Side-chain substitutions in a nanobody against an FMN-binding protein

The target was an FMN-binding protein from Lachnospiraceae.

Target sequence: MYQDGEYTAIAVCEPDEDEDFTAYQLSVTVTIENDKIVALSNITGDGDSQNVSYIRRASEGTSKIKGVSAQILETGTLENIDTVSRATCSSKAILEACRNALDAAKVTQ

Starting nanobody, numbered sequentially along the chain: QVQLQESGGGLVQAGGSLRLSCAVSGISVSLLTLYWYRQAPGKQRELVAIITISGITVYADSAKGRFTISRDNTKNTVYLQMDNLKPEDTAVYYCNARDEEDSYWGQGTQVTVSS

Predicted structure:
Amino acid sequence: MYQDGEYTAIAVCEPDEDEDFTAYQLSVTVTIENDKIVALSNITGDGDSQNVSYIRRASEGTSKIKGVSAQILETGTLENIDTVSRATCSSKAILEACRNALDAAKVTQ
Amino acid sequence: QVQLQESGGGLVQAGGSLRLSCAVSGISVSLLTLYWYRQAPGKQRELVAIITISGITVYADSAKGRFTISRDNTKNTVYLQMDNLKPEDTAVYYCNARDEEDSYWGQGTQVTVSS
């Protein structure tokens, strides 16, 4: 159960063993209403042009691949989200930032 | 069973420093991504800092340049060093840890910064 609001959270996009890039910070603003994510905004990284391209591919997808943002907004949850090929790390980082935002929003007694 | 216990909070004058500790039991901190969150009265809880399993650290804008997250694997403890504290840093600070399966939370420690 989540408190309604806008939450800005960060995550780290780290390369796996087979990847050749420098880790970077990613930020997302998540809007939560009635226990669902209803908007994602300000999905930004470190300003490097290659990372901007990977983040855009991950969030928006391609003509043939549904992006992470659309998948999340379909159900308003982080369940059953597929990473976007050729932007897998950025896909995972967006999901992790969203999870960190949900953890900030969790209602405790 | 995994448990997290924060300590080190208290009352401090603006401009001062404080170091929070989060003692972890039941699992090695080297296997966890560790987080600090905070919640000020009447405000939403916010993420402040992350240290990844590989040791990479990142910070929310409100904390950059003033806060440092670190860990000591021999003491199985995570720290948040807070310098140049401001009244707006007044909050309950929570330690949070995640492994591949679960998320664990501490009870929180109160930090109060007086002007």
């Amino acid at each position: 159960m989540y408190q309604d609001g806008e939450y800005t959270a960060i995550a780290v996009c780290e390369p796996d063993e087979d990847e050749d890039f420098t880790a970077y910070q990613l930020s997302v603003t998540v809007t939560i209403e009635n226990d669902k994510i209803v908007a994602l905004s300000n999905i930004t990284g470190d300003g490097d042009s290659q990372n901007v391209s990977y983040i855009r591919r991950a969030s928006e997808g391609t003509s043939k691949i549904k992006g992470v943002s659309a998948q999340i907004l379909e159900t308003g949850t982080l369940e059953n989200i597929d990473t976007v090929s050729r932007a897998t790390c950025s896909s995972k980082a967006i999901l992790e930032a969203c999870r960190n935002a949900l953890d900030a929003a969790k209602v405790t007694q | 069973q995994v448990q997290l216990q924060e300590s080190g909070g208290g009352l401090v004058q603006a401009g001062g420093s404080l170091r929070l500790s989060c003692a972890v039991s039941g699992i090695s901190v080297s296997l966890l991504t560790l987080y600090w969150y905070r919640q000020a009265p009447g405000k939403q809880r916010e993420l402040v800092a992350i240290i990844t399993i590989s040791g990479i650290t990142v910070y929310a804008d409100s904390a950059k340049g003033r806060f440092t997250i670190s860990r000591d694997n021999t003491k199985n403890t995570v720290y948040l060093q807070m310098d140049n504290l401001k009244p707006e840093d007044t909050a309950v600070y929570y330690c949070n840890a995640r492994d591949e399966e679960d998320s664990y939370w501490g009870q929180g420690t109160q930090v109060t910064v007086s002007s």

All structures and outcomes came from computer predictions compared between designs, and none was measured.

The first mutant carried p.Arg98Thr in CDR3. Binder Arg98 had formed a salt bridge with target Asp103, hydrogen-bonded to Asn100 and rested against the like-charged Arg99, all on one helix. The substitution was predicted to be severely damaging. No reliable binding mode emerged, probably because threonine lacks both the reach and the charge to pair with Asp103.

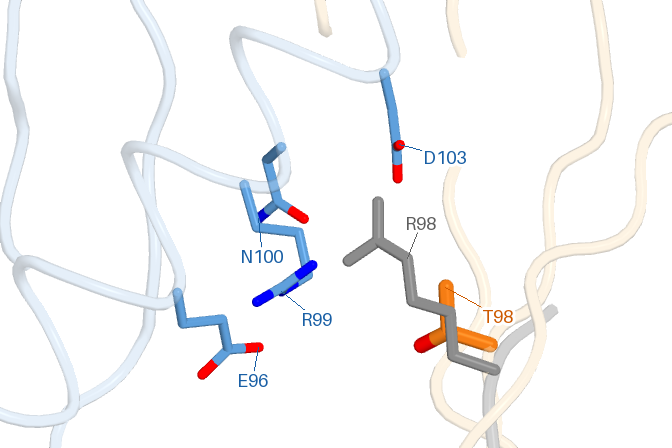
Binder p.Arg98Thr beside target Glu96, Arg99, Asn100 and Asp103, with the old side chain gray, the new one orange and target residues blue. In every panel, a dashed line is a polar contact in that particular model; the text goes by what most predictions agree on, which may be fewer bonds.

The next mutant combined p.Arg98Tyr with p.Ile50Met in CDR2, where isoleucine had packed against target Ile10. It scored far below the starting design, and its placement on the target was uncertain. Loss of the salt bridge was a plausible cause, although the methionine may have contributed.

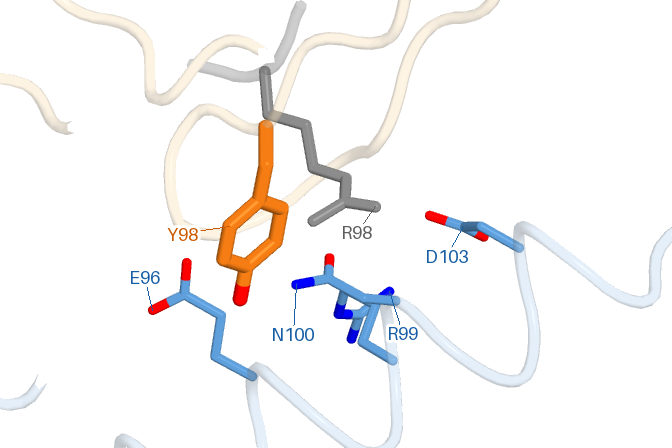
Binder p.Arg98Tyr near target Glu96, Arg99, Asn100 and Asp103.

With p.Arg98Ile alone, a branched hydrocarbon replaced the partner of target Asp103. The calculation strongly disfavored it and gave no dependable complex. A nonpolar side chain apparently could not stand in for arginine's polar bonds.

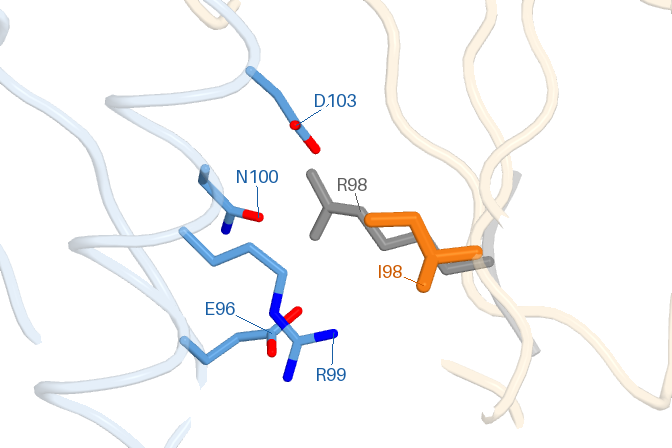
Binder p.Arg98Ile, laid onto the earlier design's pose, near target Glu96, Arg99, Asn100 and Asp103.

Another mutant paired p.Arg98Gln with p.Tyr59Val, at a CDR2 residue whose backbone had hydrogen-bonded to target Gln25. It was a much poorer predicted binder, with no well-defined orientation. Glutamine can donate hydrogen bonds but cannot form a salt bridge, which may have mattered, though the valine's effect was not separable.

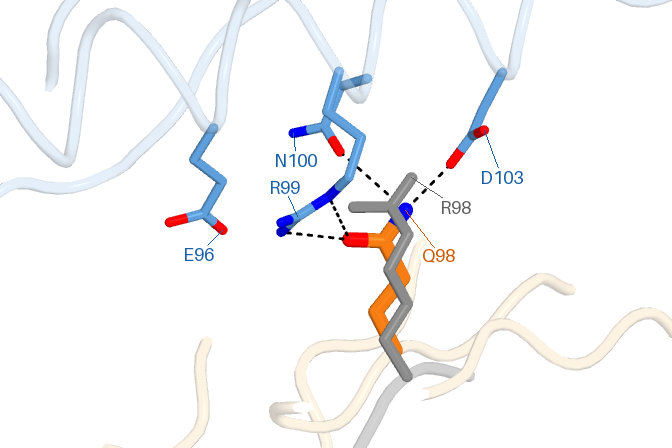
Binder p.Arg98Gln near target Glu96, Arg99, Asn100 and Asp103.

The substitution p.Arg98Lys changed the kind of positive group facing target Asn100 and Asp103. It was predicted to be advantageous and became the best design so far. Lysine kept the salt bridge and hydrogen bond and packed against target Arg99 and Asp103. The backbones of binder Asp99 and Asp102 gained hydrogen bonds to target Arg99, and binder Ser103 bonded to target Asp103. The smaller charged tip probably sat more comfortably beside Arg99, letting the loop settle against the helix.

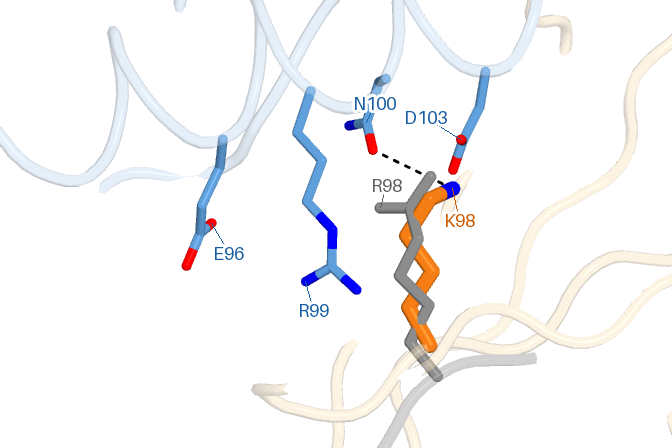
Binder p.Arg98Lys near target Glu96, Arg99, Asn100 and Asp103.

To this design were added p.Val58Met and p.Glu101Gly. Val58, in CDR2, had lain against target Ile10, Val12 and Gln25, while Glu101, in CDR3, only grazed target Arg99. The mutant scored far below the best design so far. Methionine reached target Tyr24 but left Ile10. Binder Ile56 lost target Val12, and hydrogen bonds from binder Gln44 and Asp102 disappeared. The longer side chain may have displaced CDR2, or glycine may have loosened CDR3.

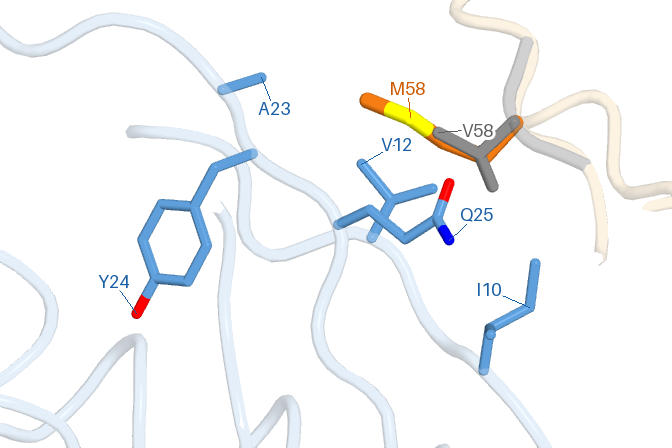
Binder p.Val58Met near target Ile10, Val12, Ala23, Tyr24 and Gln25.

The CDR3 substitution p.Ser103Arg replaced the serine bonded to target Asp103. It was expected to hurt binding. Arginine made salt bridges with target Glu96 and Asp103 and a hydrogen bond to Asn100, but binder Lys98 lost its contacts with Arg99 and Asn100. The two long cations seemed to compete for one patch, so the added salt bridges brought no net benefit.

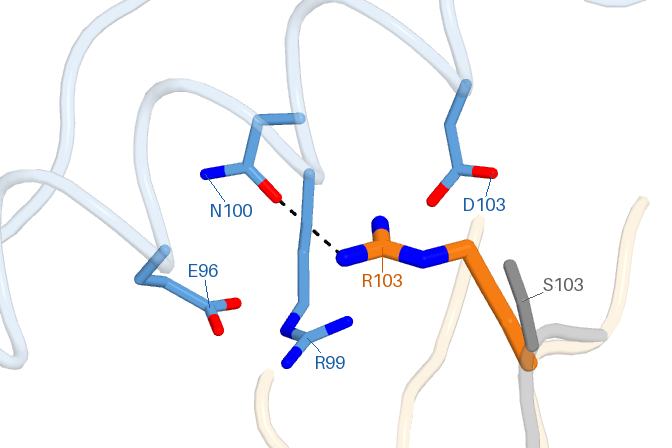
Binder p.Ser103Arg near target Glu96, Arg99, Asn100 and Asp103.

Next, p.Lys98Arg restored arginine opposite target Asp103, while p.Glu101Ser changed the residue skimming target Arg99. The calculation disfavored the pair. The salt bridge survived, but serine made no lasting contact, and the hydrogen bonds from binder Asp99, Asp102 and Ser103 vanished. These had arrived with lysine, suggesting that the reversion was responsible.

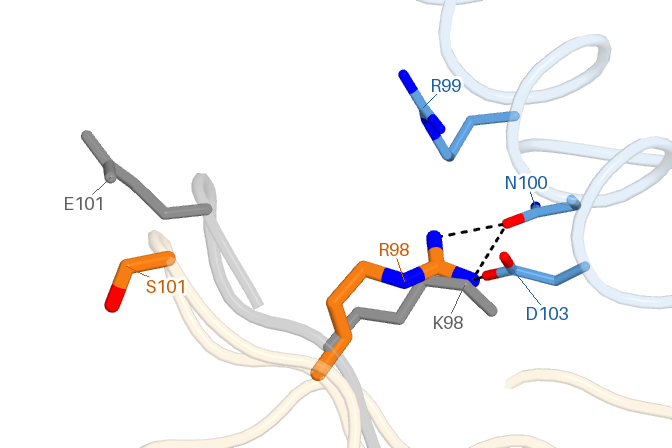
Binder p.Lys98Arg and p.Glu101Ser near target Arg99, Asn100 and Asp103.

The following mutant joined p.Lys98His, at the same salt bridge, to p.Ile56Arg in CDR2, where isoleucine had packed against target Val12 and Glu14. The combination was predicted to be highly damaging and could not be placed reliably. Histidine is shorter than lysine and mostly uncharged at neutral pH, but either substitution could have been responsible.

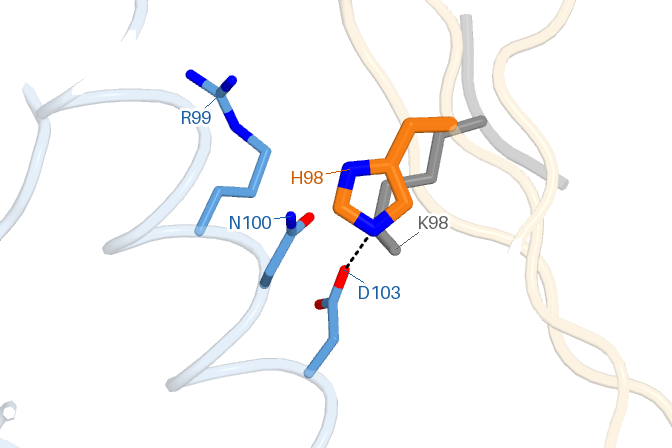
Binder p.Lys98His near target Arg99, Asn100 and Asp103.

The substitutions p.Tyr35Asp and p.Ser54Asn altered a CDR1 ring resting on target Asn100 and a CDR2 hydroxyl bonded to target Glu14. The mutant scored far below the Lys98 design and yielded no trustworthy complex. Aspartate removed the ring and put negative charge near an acidic stretch of helix, a likely liability, though asparagine may have shared the blame.

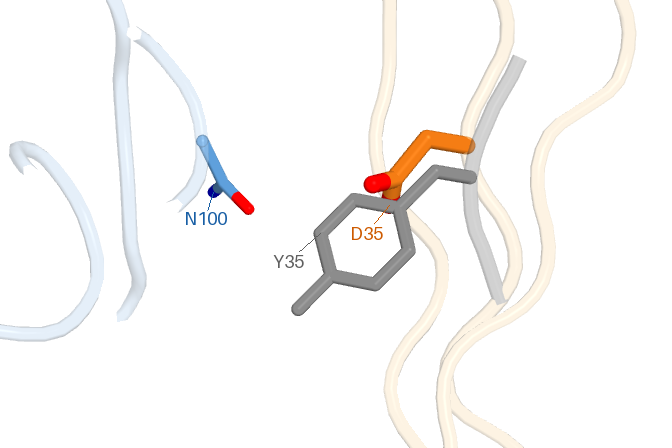
Binder p.Tyr35Asp beside target Asn100.

Then came p.Thr33Asn, at a CDR1 position without a stable target contact, together with p.Ser103Thr, at the serine bonded to target Asp103. This mutant was a better predicted binder and became the best design so far, with both substitutions carried forward. Binder Asn33 hydrogen-bonded to target Glu96, Thr103 to target Arg99, and Thr52 to target Glu14. Small neutral polar groups plausibly suited the charged helix without crowding Lys98, but neither substitution was tested alone.

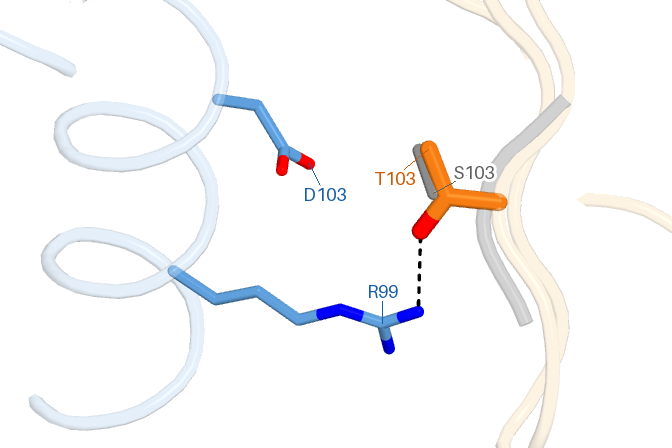
Binder p.Ser103Thr near target Arg99 and Asp103.

In CDR2, p.Thr52Ser was combined with p.Val58Leu. Thr52 had packed against target Val12 and Glu14 and bonded to the latter, while Val58 touched Ile10, Val12 and Gln25. The pair was expected to hurt. Serine kept the hydrogen bond but, lacking the methyl group, lost the packing. Leucine added target Ala11, yet binder Leu47 left Ile10 and Tyr59 lost its bond to Gln25, perhaps because the extra bulk pushed these neighbors away.

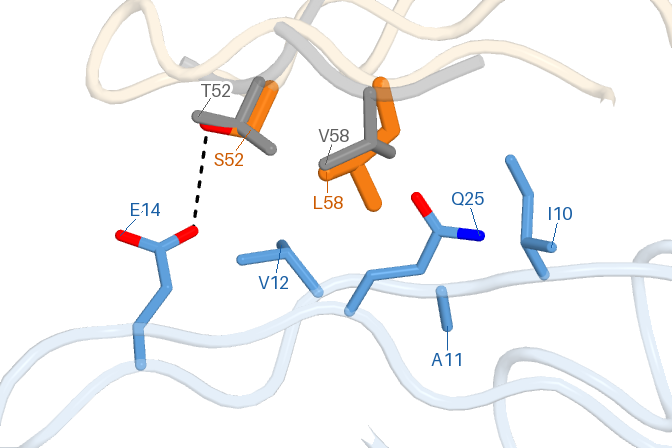
Binder p.Val58Leu and p.Thr52Ser near target Ile10, Ala11, Val12, Glu14 and Gln25.

In CDR1, p.Asn33Val and p.Tyr35Trp replaced residues that both hydrogen-bonded to target Glu96, with the tyrosine also resting on Asn100. The calculation strongly disfavored this mutant and found no convincing binding mode. Valine cannot donate a side-chain hydrogen bond, and tryptophan is bulkier and lacks the hydroxyl, so Glu96 may have lost both partners.

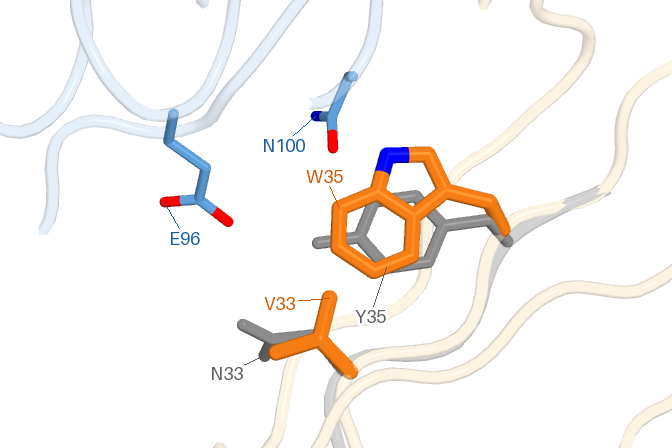
Binder p.Tyr35Trp and p.Asn33Val, laid onto the earlier design's pose, near target Glu96 and Asn100.

The single substitution p.Ile56Ser shortened the side chain covering target Val12 and Glu14. It scored below the best design so far. Serine hydrogen-bonded to Glu14 but gave up the packing, and binder Arg45 lost its packing against target Ala104. Nonpolar cover at this position appeared to be worth more than another hydrogen bond.

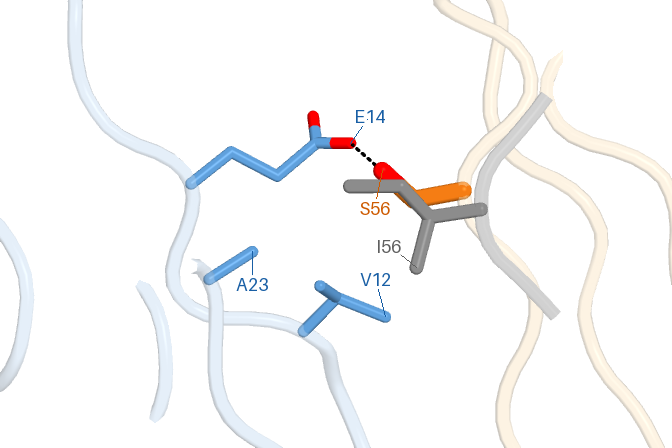
Binder p.Ile56Ser near target Val12, Glu14 and Ala23.

The same isoleucine was changed by p.Ile56Arg, now alongside p.Thr103Ser, which removed the threonine bonded to target Arg99. The result was a far poorer predicted binder. Arginine formed a salt bridge with target Glu14 and touched Ala23 but left Val12, while serine bonded to target Asp103. As with Ser56, uncovering Val12 may have been costly, although the reversion at binder position 103 confounded the comparison.

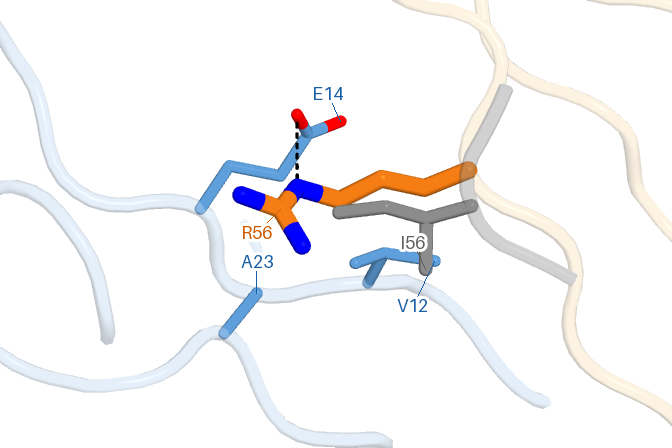
Binder p.Ile56Arg near target Val12, Glu14 and Ala23.

A further mutant carried p.Val58Ala, at the valine touching target Ile10, Val12 and Gln25, and p.Glu101Lys, at a glutamate then without a persistent contact. The calculation favored it, and both substitutions were retained. Alanine touched only Gln25, binder Ile50 gained target Ala11, and lysine merely brushed target Arg99. A smaller residue may have let CDR2 sit closer, or the charge reversal may have suited the acidic target, but the contacts did not settle the cause.

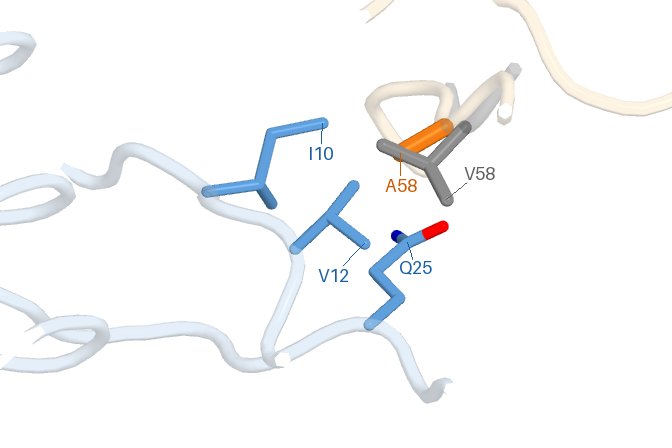
Binder p.Val58Ala near target Ile10, Val12 and Gln25.

This mutant was the best design overall, combining p.Thr33Asn, p.Val58Ala, p.Arg98Lys, p.Glu101Lys and p.Ser103Thr. It scored far above the starting design and had a confidently modelled interface, although the Asn33 bond to target Glu96 was no longer evident.

Final sequence: QVQLQESGGGLVQAGGSLRLSCAVSGISVSLLNLYWYRQAPGKQRELVAIITISGITAYADSAKGRFTISRDNTKNTVYLQMDNLKPEDTAVYYCNAKDEKDTYWGQGTQVTVSS

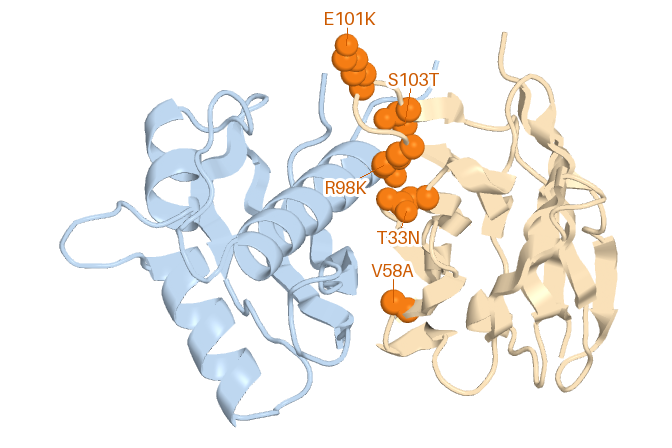
The whole final complex, with the target pale blue, the binder pale orange and side chains differing from the start shown as orange spheres.

Against the target helix, the predictions favored a positive side chain at binder position 98 to pair with Asp103, preferably lysine, with a small hydroxyl-bearing residue at binder position 103 and tyrosine at 35 resting on target Asn100. Against the target strands and adjoining loop, they favored Ile56 covering Val12, Thr52 and Ser54 bonding to Glu14, and a small residue at 58, though much of this evidence came from paired substitutions. The binder's framework residues Tyr37, Gln44, Arg45, Leu47 and Trp105 also carried the interface but were never varied. The calculations argued against an uncharged residue at 98, a competing arginine at 103, extra bulk at 58, and exchanging the packing at 56 for a polar contact.